# Recognizing a Charged Loop Surface on a Bacterial Nitrilase-Family Protein

A site built largely from loops, with acidic and basic side chains interspersed among glycines and aromatic rings, poses a mixed chemical problem. A partner must fit an uneven surface while compensating polar groups for the water they lose. Here the site belonged to a bacterial protein annotated as nitrilase/cyanide hydratase and apolipoprotein N-acyltransferase, and the partner was a helical minibinder of 93 residues. All structures and binding outcomes were predictions, with no measured affinities behind them.

Target sequence, possibly a single domain of the protein: MTNKVKIGMIQMLVEAGQIDVNIARACTMVREAAAKGCSIVVLPECMDIGWTYPRAKDMAYPIPGYCSDVFCDIAKELNIHVVVGLTERCGNHLYNTAIMISNVGEIILKHRKINELDFALDVYSVGDRTNVIDTEFGRIGLAVCADLRAENDPIGNTIGLMGARILLSPCSWAVRRDHNNEKEPYGQEWVDPYKNLANKYHMAVIGVSNVGVIKGGEWNEWKVIGCSLAVGRDGNVIMQGTYGEQAEELLIVEV

Starting binder sequence: GEERREEVAERITELYDEMFEIRQEMRRNPNDEEALQELLREAERVRDLAYDVIEDAEDEESLLDAEDLLDSAEKLIERVERQIERARERARR

Folding the sequences together gives this model.
Amino acid sequence: MTNKVKIGMIQMLVEAGQIDVNIARACTMVREAAAKGCSIVVLPECMDIGWTYPRAKDMAYPIPGYCSDVFCDIAKELNIHVVVGLTERCGNHLYNTAIMISNVGEIILKHRKINELDFALDVYSVGDRTNVIDTEFGRIGLAVCADLRAENDPIGNTIGLMGARILLSPCSWAVRRDHNNEKEPYGQEWVDPYKNLANKYHMAVIGVSNVGVIKGGEWNEWKVIGCSLAVGRDGNVIMQGTYGEQAEELLIVEV
Amino acid sequence: GEERREEVAERITELYDEMFEIRQEMRRNPNDEEALQELLREAERVRDLAYDVIEDAEDEESLLDAEDLLDSAEKLIERVERQIERARERARR
Repeated sequence: MTNKVKIGMIQMLVEAGQIDVNIARACTMVREAAAKGCSIVVLPECMDIGWTYPRAKDMAYPIPGYCSDVFCDIAKELNIHVVVGLTERCGNHLYNTAIMISNVGEIILKHRKINELDFALDVYSVGDRTNVIDTEFGRIGLAVCADLRAENDPIGNTIGLMGARILLSPCSWAVRRDHNNEKEPYGQEWVDPYKNLANKYHMAVIGVSNVGVIKGGEWNEWKVIGCSLAVGRDGNVIMQGTYGEQAEELLIVEV
Repeated sequence: GEERREEVAERITELYDEMFEIRQEMRRNPNDEEALQELLREAERVRDLAYDVIEDAEDEESLLDAEDLLDSAEKLIERVERQIERARERARR
């Protein structure tokens, strides 16, 4: 007997600093995924403000707050679970946060990125825990992007040891401006650790990246290029998204 | 005009690229105080050049981008200074 879950991977454009435009774009694609029968949708890392945007501290909202409330409302309206990466303000700190929202509009899981890139620590504080949640789809864990970068990293392995069936990770995958994808196709640095986790723990691992351009910070003007990735519980790659800073797409997988 | 905006944008890009290289060298030489002191001078030069970019900015968006650059350079200086202090502490053991 197979109880597969239909998941929409929302590889969307994120425009740095344009919260309302980004939210509106996301909601349009969430509605599309719901119309296609997805039970869960996954949105990218920092989809509200953009990763490492220098003025994030002046505009970020808490969780719960303005941005998460929009996604709570649409999840309830459409009877769909939503995983989303948001810039979370908490006092004088910002966190790079992923949340899972149930189909009744309640935040049921929150994960603050732990393995943040060293220069991005100028913007974000790091998380201090990991958790899983039991759902009608099985046990689910969250990570954010580089939390899953290395095959031996402790975050993905801890979630696997905690018995997660599905690990969902908002991402923002970027390359230098002069990257030649025809000579060096992007993706293998995530395929390898995702397959290792999937094989080791019999756990689906899904990363969803935005597209666009990074504004500010060490990677200013780097291209964010999609290539969203789904690896099934058997360790096989079942979906790779299109490469490109304009490669917006909704990808649908069953795991 | 437009040529000036493009020149300012290009200068901003070049200075971000220099800060990227400074951070890479810090990662390669975490305890080498002499190397870190050279990187501090380079970071201070980037900060000084960021002030020049601010002076040359002729429109609001360019000015905000140049101010973001300056803030990034000041944070990099602070990071190099802390790494120098750590290297000194280890040398005193």

In the starting model, binder helix 1 lay along the target's Gly216 to Trp222 segment, while helix 3 met the target's Pro54, Arg55, Asp122 and Lys215. Each variant was made from, and compared with, the best design so far, called the reference.

## Helix 3 beside the target's Arg55

When it came to glutamine in place of the binder's Leu64, predicted binding stayed about where it was. Both side chains rested against the target's Arg55, suggesting that this contact did not require a purely hydrocarbon partner. Leucine was retained.

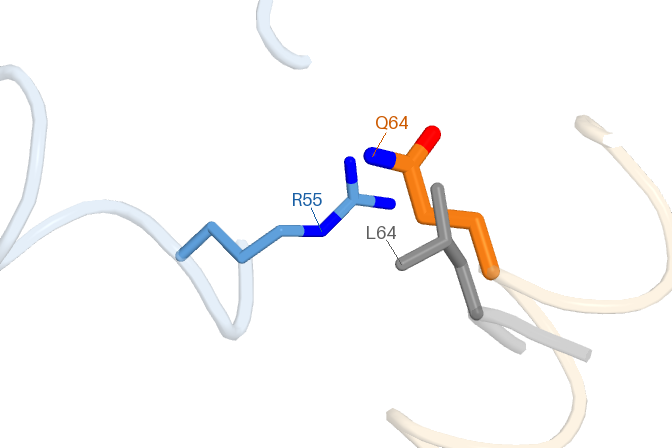
Glutamine (orange) in place of binder Leu64 (gray), with target Arg55 (blue). Each close-up shows one of several predicted models, with close polar atoms joined by dashes; the discussion ignores those that don't recur across predictions.

Tryptophan in place of the binder's Asp65 amounted to a large predicted setback. The aspartate had formed salt bridges with the target's Arg55 and Lys215, whereas the variant could not be placed reliably on the target. Lost charge, added bulk or both may have been responsible.

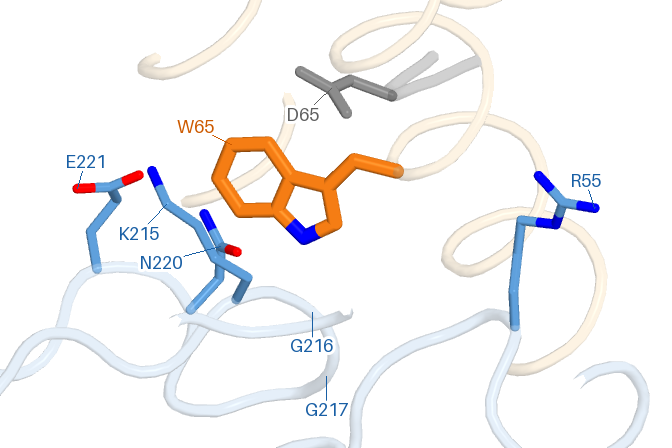
Tryptophan in place of binder Asp65, with target residues including Arg55 and Lys215.

## Helix 1 and the loops facing it

With aspartate in place of its Thr13, the binder underperformed the reference in predicted binding. Threonine had made a hydrogen bond to the target's Glu221, and no dependable bound arrangement emerged for the variant. A carboxylate beside that glutamate would plausibly be repelled.

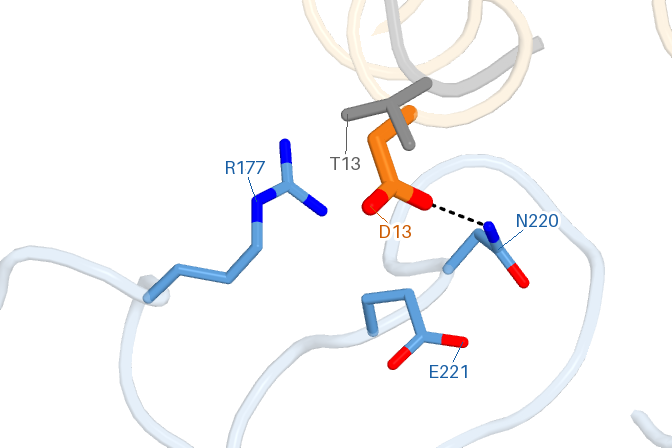
Aspartate in place of binder Thr13, with target Arg177, Asn220 and Glu221.

Threonine in place of the binder's Phe20 yielded a design expected to grip far less firmly. The phenyl ring had lain against the target's Arg176, Glu218, Trp219 and Trp222. A small polar side chain probably could not cover that surface, and the variant's position on the target was uncertain.

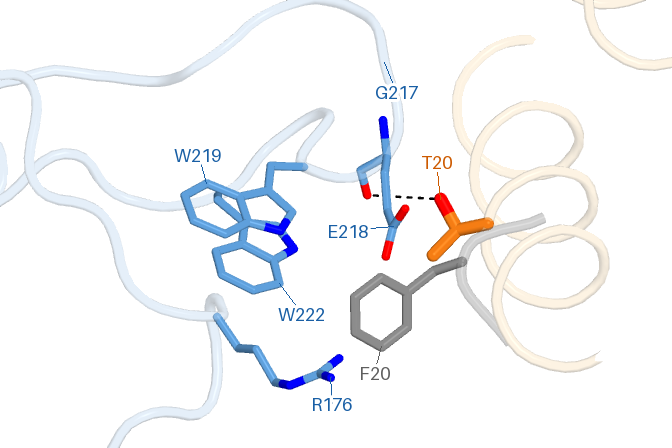
Threonine in place of binder Phe20, with target residues including Arg176, Trp219 and Trp222.

Given tyrosine in place of its Phe20, the binder was predicted to bind better. The new ring touched the target's Glu218 and Trp222, though no longer Arg176 or Trp219. Elsewhere, binder Thr13 settled against target Glu221 and binder Gln24 gained a hydrogen bond to target Glu218, while binder Arg79 lost its hydrogen bond to the backbone of target Asp118. An aromatic ring with a polar tip may have suited this partly charged patch. This variant became the reference.

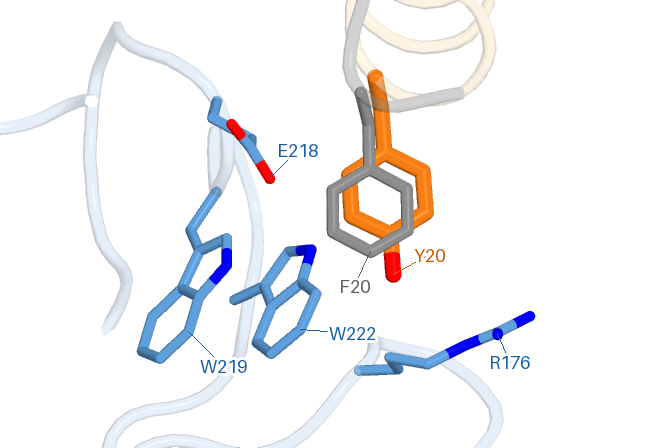
Tyrosine in place of binder Phe20, with target Arg176, Glu218, Trp219 and Trp222.

The modelled interaction kept roughly the strength of the reference with asparagine in place of the binder's Arg4. Neither residue made lasting contact with the target, and arginine stayed.

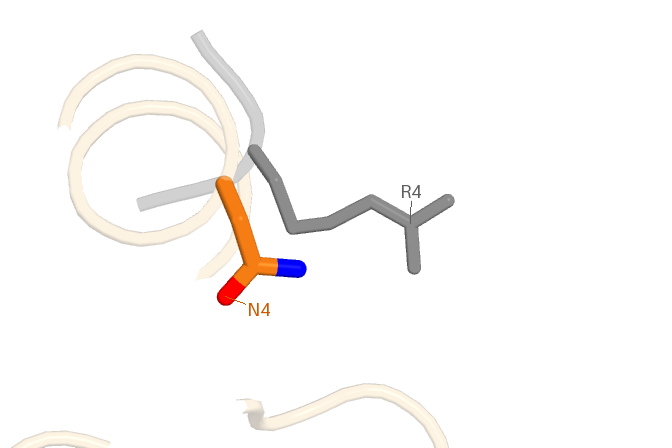
Asparagine in place of binder Arg4, with no target residue near enough to show.

As for histidine in place of the binder's Thr13, predicted binding got worse. Histidine touched and hydrogen-bonded to the target's Arg177 as well as Glu221, threonine's partner. However, the salt bridge from binder Asp17 to Arg177 disappeared, amid other gains and losses across the interface. The larger ring may have made its contacts at the expense of a more valuable charge pair.

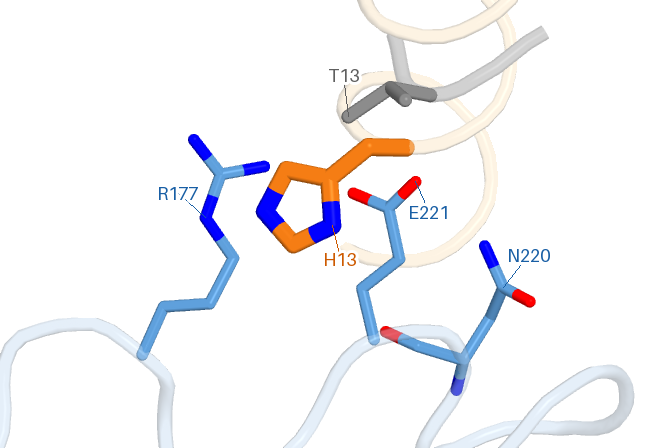
Histidine in place of binder Thr13, with target Arg177, Asn220 and Glu221.

## Helix 3 and the target's Tyr53 to Arg55 stretch

The computed result for phenylalanine in place of the binder's Leu64 was a large setback. The ring kept the contact with target Arg55 and reached Tyr53. Yet on helix 1, binder Tyr16, Arg23 and Gln24 lost their respective contacts with target Gly216, Asp122 and Glu218. Since flexible glutamine had been tolerated here, the rigid ring may have shifted how the binder sat.

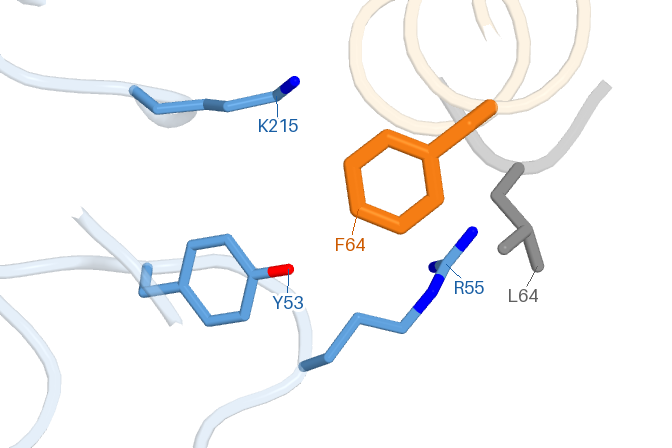
Phenylalanine in place of binder Leu64, with target Tyr53, Arg55 and Lys215.

Carrying tryptophan in place of its Asp68, the binder fell far short of the reference in predicted binding. Tryptophan still lay against the target's Pro54 and Arg55 but could not reproduce the salt bridge to that arginine. Binder Glu61 also lost its salt bridge to target Lys215, and binder Thr13 and Gln24 lost hydrogen bonds. Surface contact apparently could not substitute for complementary charge.

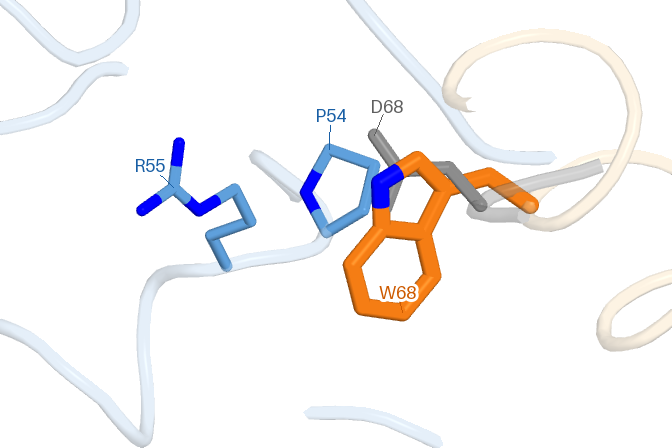
Tryptophan in place of binder Asp68, with target Pro54 and Arg55.

## Helix 1 and the target's Gly217 and Glu218

Alanine in place of the binder's Met19 produced a design predicted to hold the target more firmly. Methionine had made no persistent contact, whereas alanine just grazed the target's Glu218. Binder Tyr16 gained a hydrogen bond to the backbone of target Gly217, and binder Thr13 switched its hydrogen bond from target Glu221 to Asn220, although binder Gln24 and Arg27 lost their polar links to Glu218. The smaller side chain may have let the helix settle more favorably against the loop. Ala19 joined Tyr20 in the reference.

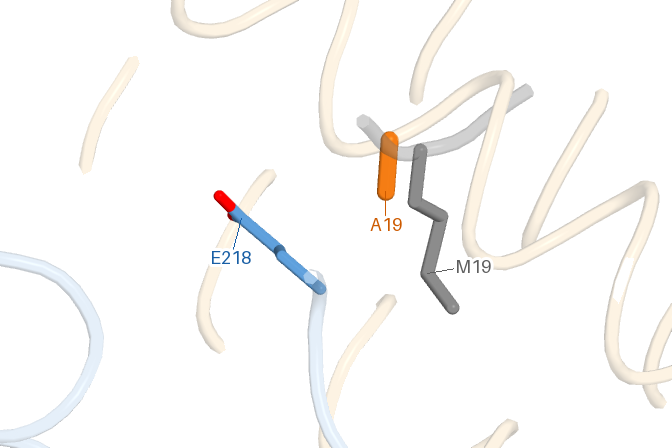
Alanine in place of binder Met19, with target Glu218.

Given glutamine in place of its Arg23, the binder was expected to bind far worse. Arginine had lain against the target's Phe119 and Glu218 and formed a salt bridge with the latter. The shorter, neutral glutamine kept only the packing against Glu218, and the recently gained hydrogen bonds of binder Thr13 and Tyr16 vanished. Both reach and charge probably mattered.

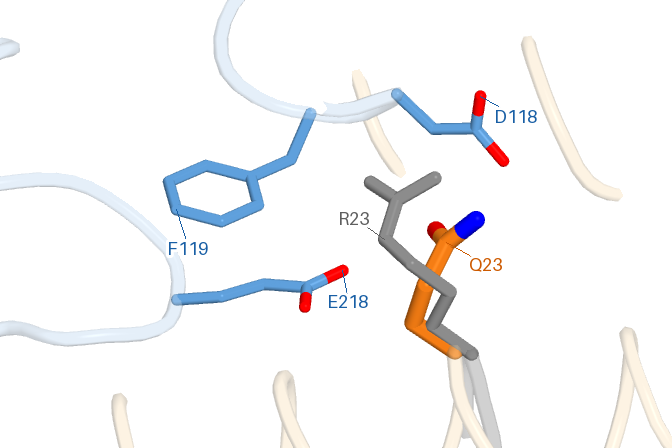
Glutamine in place of binder Arg23, with target Asp118, Phe119 and Glu218.

The computed interaction lost much of its strength with phenylalanine in place of the binder's Tyr16. Tyrosine had covered the target's Gly216, Gly217 and Asn220 and hydrogen-bonded to the Gly217 backbone. Removing only the hydroxyl left no trustworthy binding geometry, suggesting that this group anchored the ring to the main chain, which glycines leave accessible.

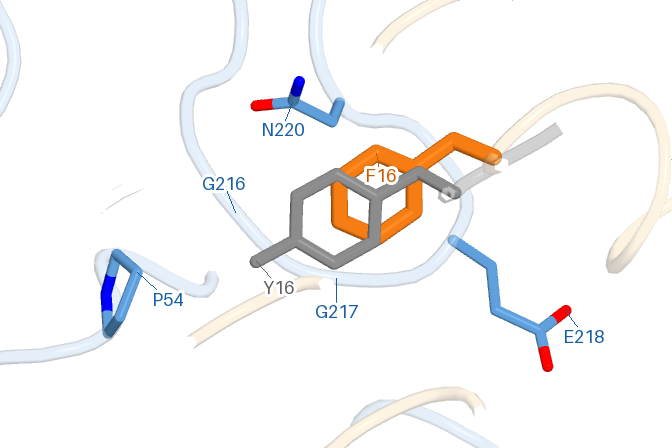
Phenylalanine in place of binder Tyr16, with target residues including Gly216, Gly217 and Asn220.

In the case of arginine in place of the binder's Glu10, predicted binding remained about the same. Neither side chain engaged the target steadily. The polar contacts that had shifted with Ala19 reverted, and binder Tyr20 lost a contact with target Trp219 that was present in the reference. These changes may have offset one another, and glutamate was retained.

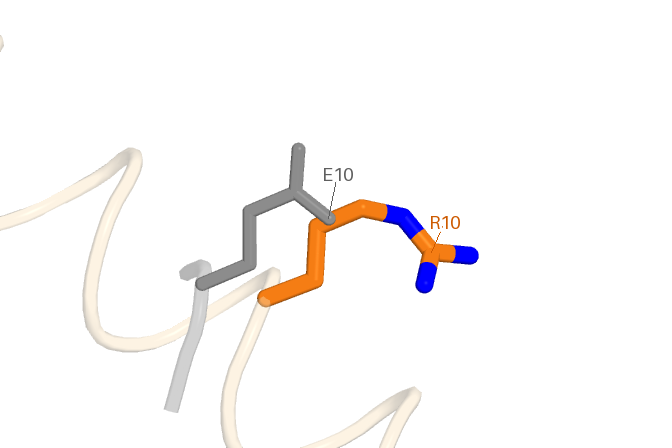
Arginine in place of binder Glu10, with no target residue near enough to show.

## The C-terminal part of helix 3

Leucine in place of the binder's Lys75 was a large predicted setback. Lysine had rested against the target's Asp122, and the variant could not be positioned with any certainty. Although the model had shown no salt bridge from this lysine, its positive charge may have complemented the acidic surroundings.

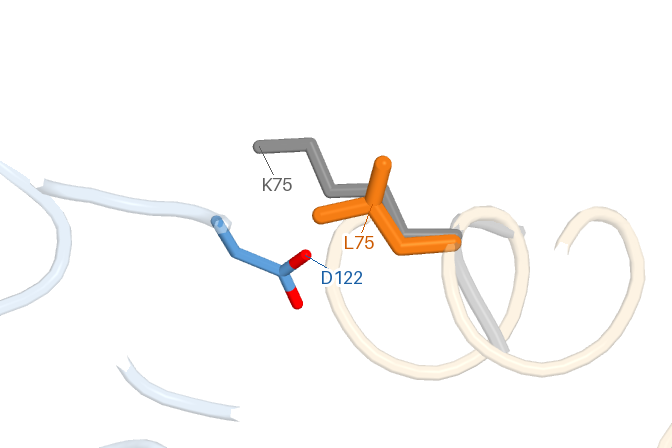
Leucine in place of binder Lys75, laid onto the earlier design's pose, with target Asp122.

With glutamate in place of its Arg82, the binder far outperformed the reference in predicted binding. Neither residue made sustained contact with the target, so the contacts did not explain the gain. One untested possibility was that glutamate steadied helix 3 by pairing with the binder's own Arg79, a turn away. The replacement was kept.

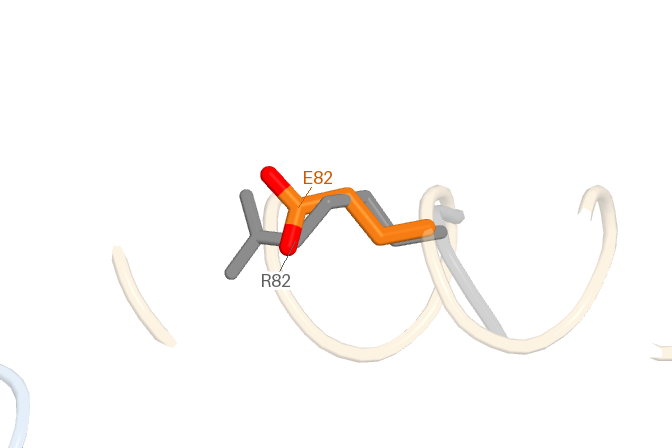
Glutamate in place of binder Arg82, with no target residue near enough to show.

## The interface as a whole

The best design combined alanine in place of Met19, tyrosine in place of Phe20 and glutamate in place of Arg82. It was predicted to bind far better than the starting design, and its interface was modelled with confidence.

Final binder sequence: GEERREEVAERITELYDEAYEIRQEMRRNPNDEEALQELLREAERVRDLAYDVIEDAEDEESLLDAEDLLDSAEKLIERVEEQIERARERARR

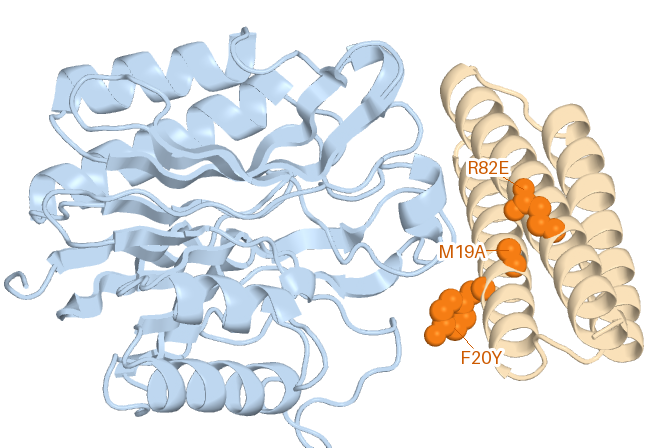
The final complex, with the target pale blue, the binder pale orange and the replaced side chains as orange spheres.

On binder helix 1, the predictions favored tyrosine at position 16 for the target's glycine backbone, an aromatic ring at 20 (preferably tyrosine) for its tryptophans, and arginine at 23 for its Phe119 and Glu218. Small side chains suited the neighboring positions: alanine at 19, and threonine rather than aspartate or histidine at 13.

On binder helix 3, they favored aspartates at 65 and 68 facing the target's basic Arg55 and Lys215 patch, lysine at 75 beside its Asp122, and glutamate at 82, away from direct contact. Position 64 accepted leucine or glutamine. The predictions argued against bulky aromatics at 64, 65 or 68, against neutral replacements like those tried at 23 and 75, and against removing the hydroxyl at 16 or the ring at 20.